Client: My target is IscA, an iron-binding protein of Fe-S cluster assembly from Actinomycetes.

Its sequence is: MLTLTQTAAAVIRDIEGRSDLPTGTGVRIAANADGGLDLELRPAPEAGDQVVDDAGAVLFLEADAAAMLDDKELDAAVDPAGSVRFAVTEQEQDGRPSDNGRPH

The starting 88-residue minibinder is: SLERAKELAQLVKDAFAKYLKGNEKEYERYKKELKKLGIHISALNGVLFLSYKGHMLVVPPEAKTKEEREEALEQIYEAFLDVLKELN

The two are predicted to dock like this:
Amino acid sequence: MLTLTQTAAAVIRDIEGRSDLPTGTGVRIAANADGGLDLELRPAPEAGDQVVDDAGAVLFLEADAAAMLDDKELDAAVDPAGSVRFAVTEQEQDGRPSDNGRPH
Amino acid sequence: SLERAKELAQLVKDAFAKYLKGNEKEYERYKKELKKLGIHISALNGVLFLSYKGHMLVVPPEAKTKEEREEALEQIYEAFLDVLKELN
């Protein structure tokens, strides 16, 4: 199942909670022809979309995107200019080739 | 190259400028041309989305005034330019 970092969830809630958006608006993630993922804002899910609701952050996952995002984490970073970048990474509990160096 | 990156970022900026002015016909024309270059854009209610080679960008502008719309366009230009510089 896809998980969201606290930052990604907060950013998505902020985007979806803007005034003038239709009720039920969510961020849709779909696979593109280049083998990557597209994000777009949609007023409703399409048939067959997986709907994720993480504390009010609503995502619509196209079926191929849902498969690609299984066991993944969606993170977000806000750059100094105010733009948001999303990134997909592996969930934390797996794949630790070089682990040492934890500050704690 | 840097010149090519600036050209691509300018094309994205121009496309979203058409969107923000309500020129849907020209916006759709730019969107089709950008798609041929692997640049996927979309927008709803002033929120601007861009995907390119695994990079996903959103500019959630408060574009109520002309000045705010111009700022949003500069933001998406600079953000995409930064992505293109990272990709080489």

What is the site like?

Consultant: It is mostly strands, where the target's hydrophobic I15, L37, L39, L41 and F86 are bordered by acidic D34 and D38 and basic R18 and R85. The binder's third strand pairs with the backbone of target V84 and F86, while binder V47, F49 and M56 cover the hydrophobic surface. All structures and binding outcomes here are computed, not measured.

Client: What does S42E do in the first round?

Consultant: Computed binding stays about level. On the binder's first strand, serine only grazes target L39 and E40. Glutamate rests against E40, but the like charges may cancel any benefit. The start remains the running best.

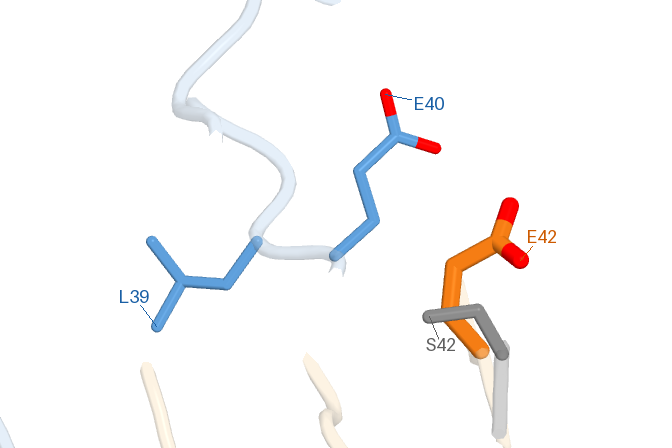
S42E beside target L39 and E40, with the old side chain gray, the new one orange and target residues blue. Here and below, any dashes link polar atoms that lie close in one sampled model; the discussion ignores those that don't recur across predictions.

Client: And M56V, on the third strand?

Consultant: The design is about as likely to bind, by the model. Methionine touches target L37, L39 and F86, whereas valine keeps only F86. The pose shifts, moving this position's backbone hydrogen bond from target F86 to V84, and new contacts elsewhere may compensate. M56 stays.

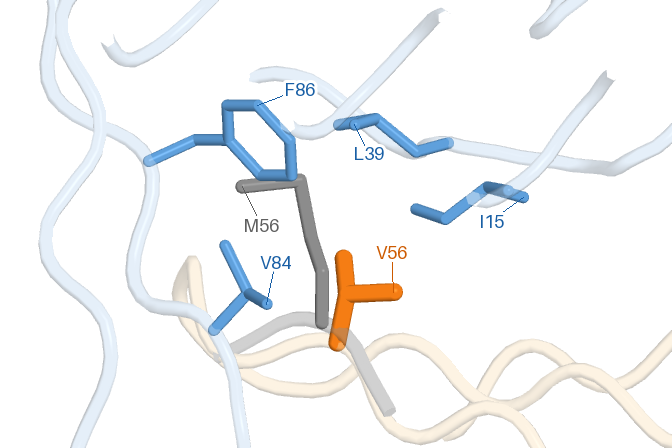
M56V, with the old binder laid onto the new pose, near target I15, L39, V84 and F86.

Client: What about S42Q?

Consultant: There is no real change in computed binding. Glutamine lies against target E40 without a like charge, yet does no better than serine, so this contact seems to matter little. S42 stays.

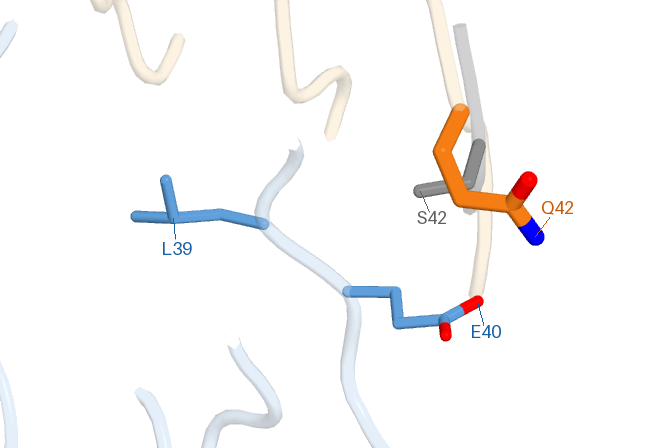
S42Q beside target L39 and E40.

Client: How does L44A fare?

Consultant: Computed binding goes up sharply, making this the running best. Both side chains sit on the first strand against target L41, so the contacts don't explain the gain. Leucine may simply fit awkwardly there.

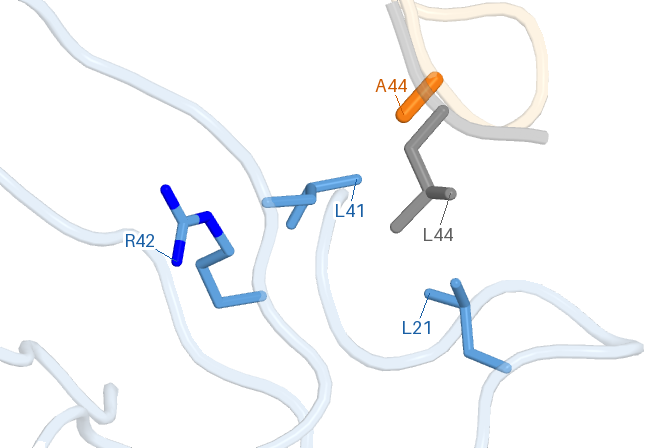
L44A near target L21, L41 and R42.

Client: With A44 in place, what does V12A do?

Consultant: It leaves computed binding much the same and is not kept. Neither residue at this first-helix position makes lasting contact with the target.

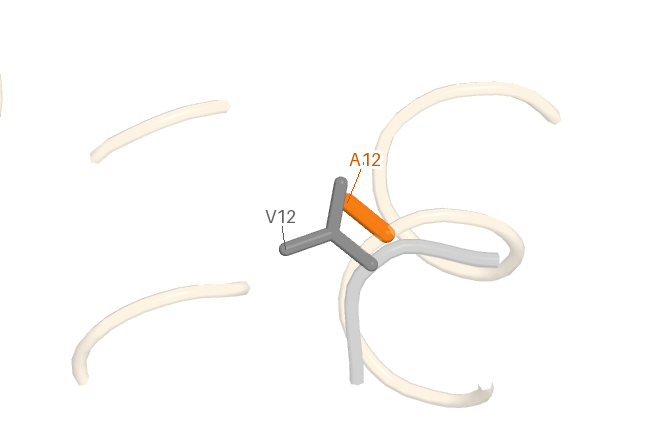
V12A, with no target residue close enough to draw.

Client: And A44V?

Consultant: By the model, that design is less likely to bind, so alanine stays. Valine still touches target L41. Since leucine also trails alanine, branched aliphatic side chains may suit this spot poorly.

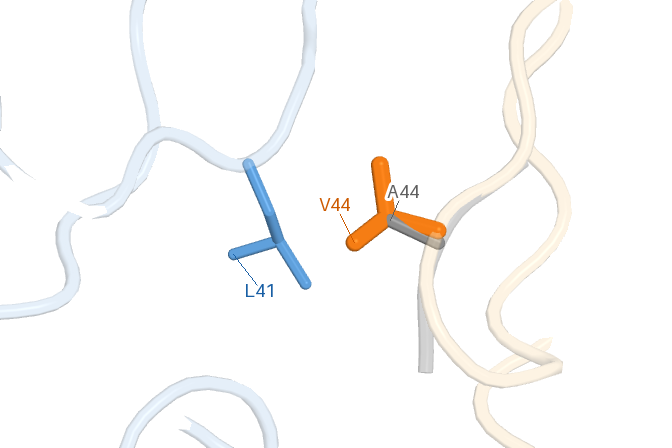
A44V beside target L41.

Client: What happens with F49D + L57D + P61A?

Consultant: Computed binding goes down steeply, and the running best stands. Beforehand, F49 covers target V27, L39, E40 and L41, L57 skims target S83 to R85, and the P61 backbone hydrogen-bonds to target R18. Afterwards, the binder cannot be placed reliably. Putting a charge on hydrophobic surface is a plausible cause, but no mutation can be singled out.

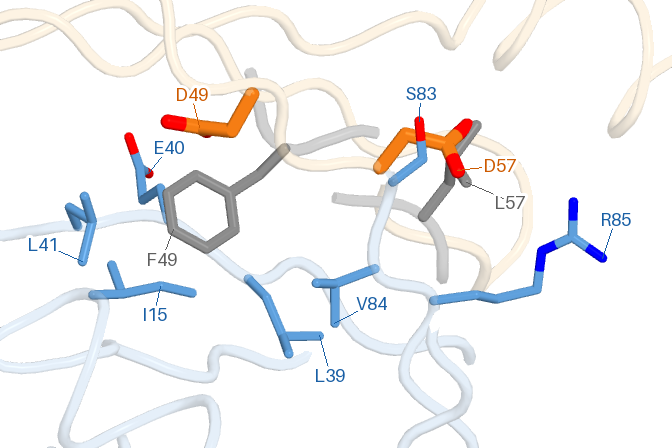
F49D + L57D near target I15, L39 to L41 and S83 to R85.

Client: What about V58A?

Consultant: This design is more likely to bind, by the model, and becomes the running best. Alanine gives up valine's contact with target F86 but keeps the backbone hydrogen bond to V84. Perhaps a smaller side chain lets the paired strands settle more comfortably.

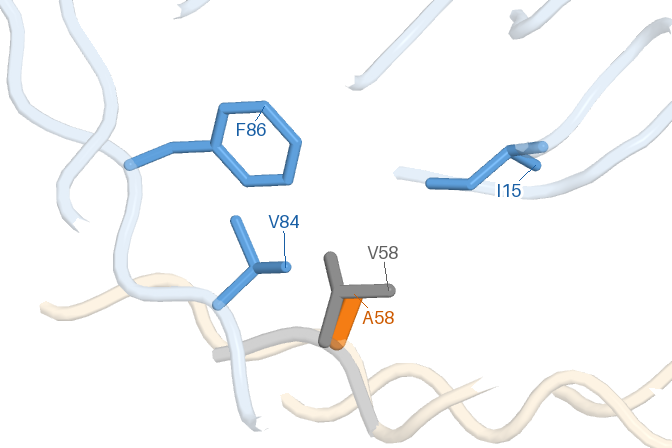
V58A near target I15, V84 and F86.

Client: And N45G, in the loop after the first strand?

Consultant: Computed binding goes up, so G45 joins A44 and A58. Asparagine leans on target L21, while glycine only brushes R18, D20 and L21. The binder's P61 gains a backbone hydrogen bond to target R18. Glycine's backbone freedom may ease the turn.

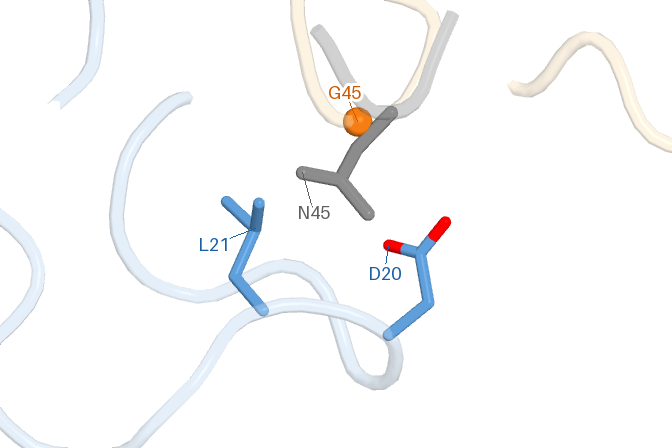
N45G beside target D20 and L21.

Client: What does A44W do?

Consultant: Computed binding holds about steady, and alanine stays. Tryptophan reaches beyond target L41 to P22, R42 and P43, but binder F49 loses target L41 and binder P61 loses its bond to R18. Gains may balance losses, so size alone doesn't seem to govern this position.

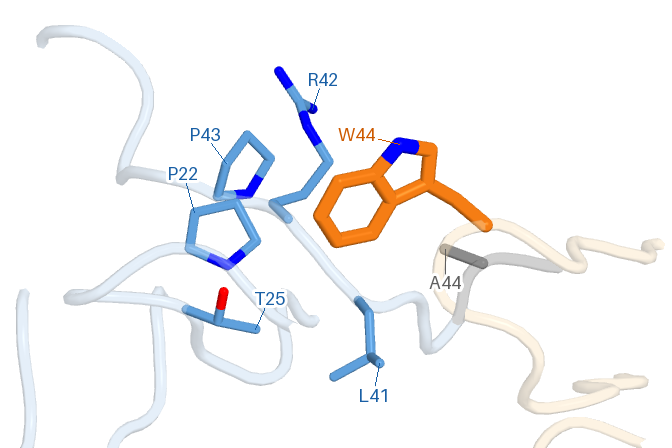
A44W among target P22, T25, L41, R42 and P43.

Client: How about G38R?

Consultant: The model finds it about equally likely to bind, so it isn't carried forward. The loop glycine hardly reaches target D34, whereas arginine forms a salt bridge with it. Competition from water, or the loss of binder P61's bond to target R18, could offset that.

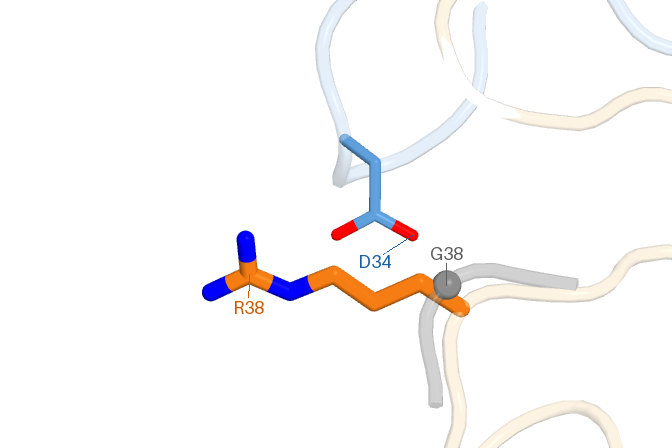
G38R beside target D34.

Client: And the round with K21E + L48W + K53R?

Consultant: Computed binding goes down, and all three are dropped. These positions, in the first helix, the second strand and a loop, have no persistent target contact before or after. The contacts don't explain the decline, though an effect on the binder's own fold is possible.

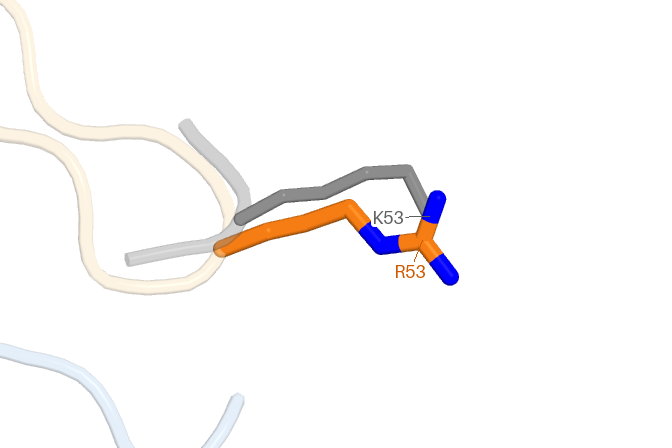
K53R, with no target residue near enough to show.

Client: What about H40N, on the first strand?

Consultant: It makes the design less likely to bind, by the model, and is set aside. Histidine touches target N32 and D38 and hydrogen-bonds to D34. Asparagine retains only D38. Binder S51 gains a hydrogen bond to D38, apparently too little to replace the lost reach across this acidic patch.

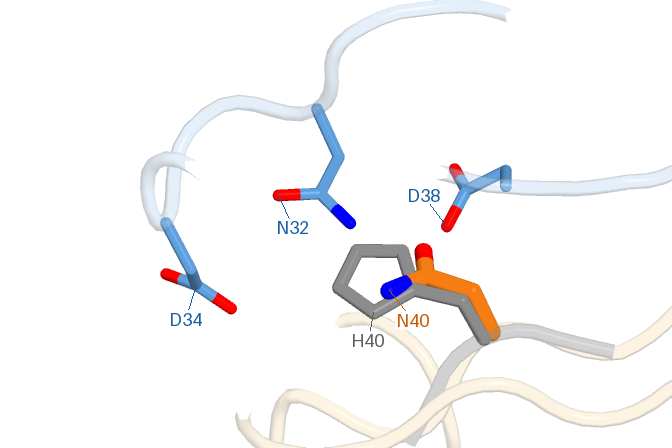
H40N near target N32, D34 and D38.

Client: How does A44G + F49I + A79V fare?

Consultant: Computed binding falls a long way, leaving the running best unchanged. Glycine scarcely reaches target L41, where alanine rests. Isoleucine keeps target L39 and L41 but loses E40, and position 79 remains marginal. Binder H40 also loses target N32 and D34. Thinner packing at 44 and 49 may be responsible, but the effects can't be separated.

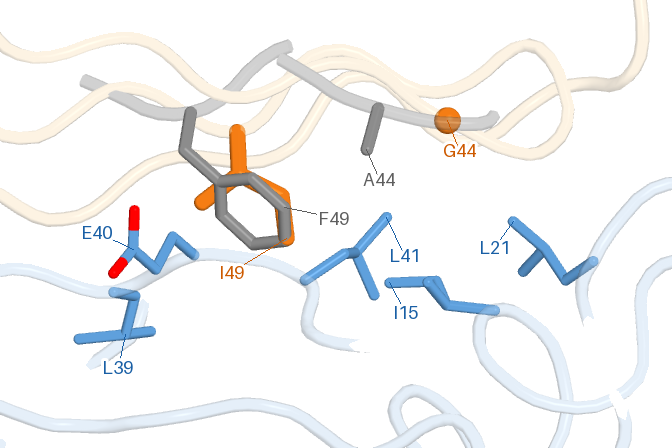
A44G + F49I near target I15, L21, L39, E40 and L41.

Client: And H40R + M56Q + E62T?

Consultant: Computed binding hardly moves, so none is kept. Arginine replaces histidine's hydrogen bond with salt bridges to target D34 and D38. Glutamine keeps methionine's contacts with target L39 and F86 and adds a hydrogen bond to the L37 backbone. Position 62 grazes target R18 either way. The cost of partly burying a polar glutamine might offset the new bonds.

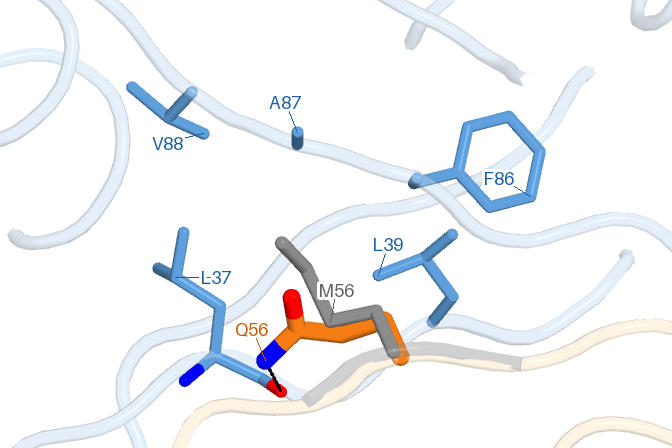
M56Q among target L37, L39, F86, A87 and V88.

Client: What does V47M do?

Consultant: The design is far less likely to bind, by the model, so valine stays. From the second strand, valine nestles against target I15, R18 and L41. Methionine loses L41, while binder F49 loses target E40 and binder P61 loses its bond to R18. The longer chain probably fits poorly and disturbs its neighbours.

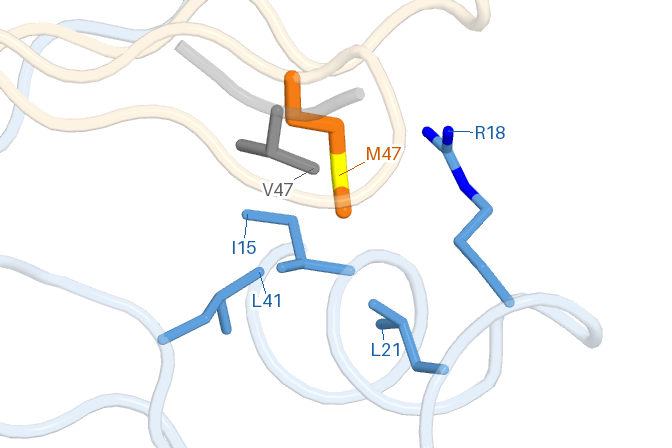
V47M among target I15, R18, L21 and L41.

Client: What about H40R + E62N + V83E?

Consultant: Computed binding goes up, giving a new running best. R40 again trades a hydrogen bond for salt bridges to target D34 and D38. On the third helix, where valine only skims target R85, E83 forms a salt bridge with it, replacing the one from binder E86. N62 loses glutamate's faint contact with target R18. Charge matching plausibly helps, but no mutation is isolated, and H40R also appears in a neutral round.

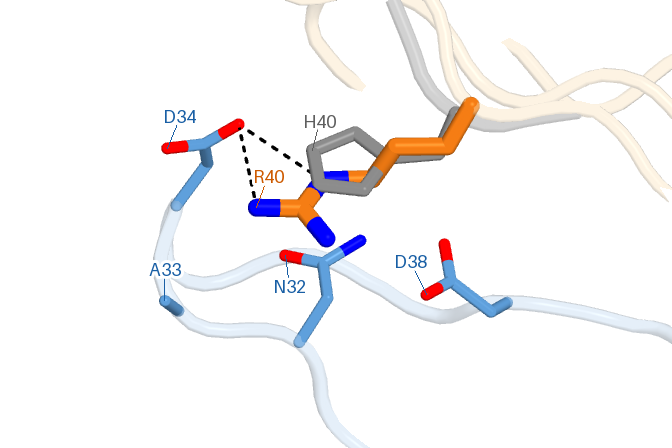
H40R near target N32, A33, D34 and D38.

Client: Which design is best overall?

Consultant: The one carrying H40R + L44A + N45G + V58A + E62N + V83E. By the model, it is far more likely to bind than the start, and its interface is predicted with confidence.

Its sequence is: SLERAKELAQLVKDAFAKYLKGNEKEYERYKKELKKLGIRISAAGGVLFLSYKGHMLAVPPNAKTKEEREEALEQIYEAFLDELKELN

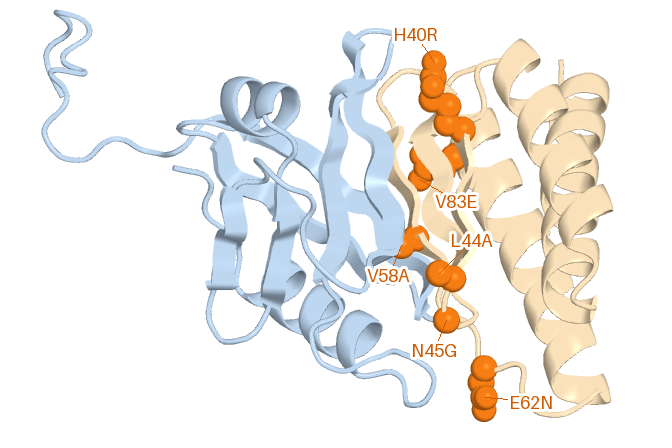
The whole final complex, with the target pale blue, the binder pale orange and side chains that differ from the start as orange spheres.

Client: So what does this target want from a binder?

Consultant: The predictions favor a hydrophobic centre, with compact V47 and aromatic F49 against target I15 and L41, and backbone pairing from binder 56 and 58 to target F86 and V84. Position 56 tolerates some variety, while alanine beats valine at 58. They also favor alanine at 44, though tryptophan is tolerated, and glycine at 45, whose backbone joins those of binder P60 and P61 in bonding to target R18.

Around that centre, the favored design sets arginine at 40 against target D34 and D38, and glutamate at 83 against target R85, although their support comes from a combined change.

The predictions argue against methionine at 47, leucine or valine at 44, and asparagine at 40. Replacing F49 also looks risky, since both combinations that do so sharply lower computed binding.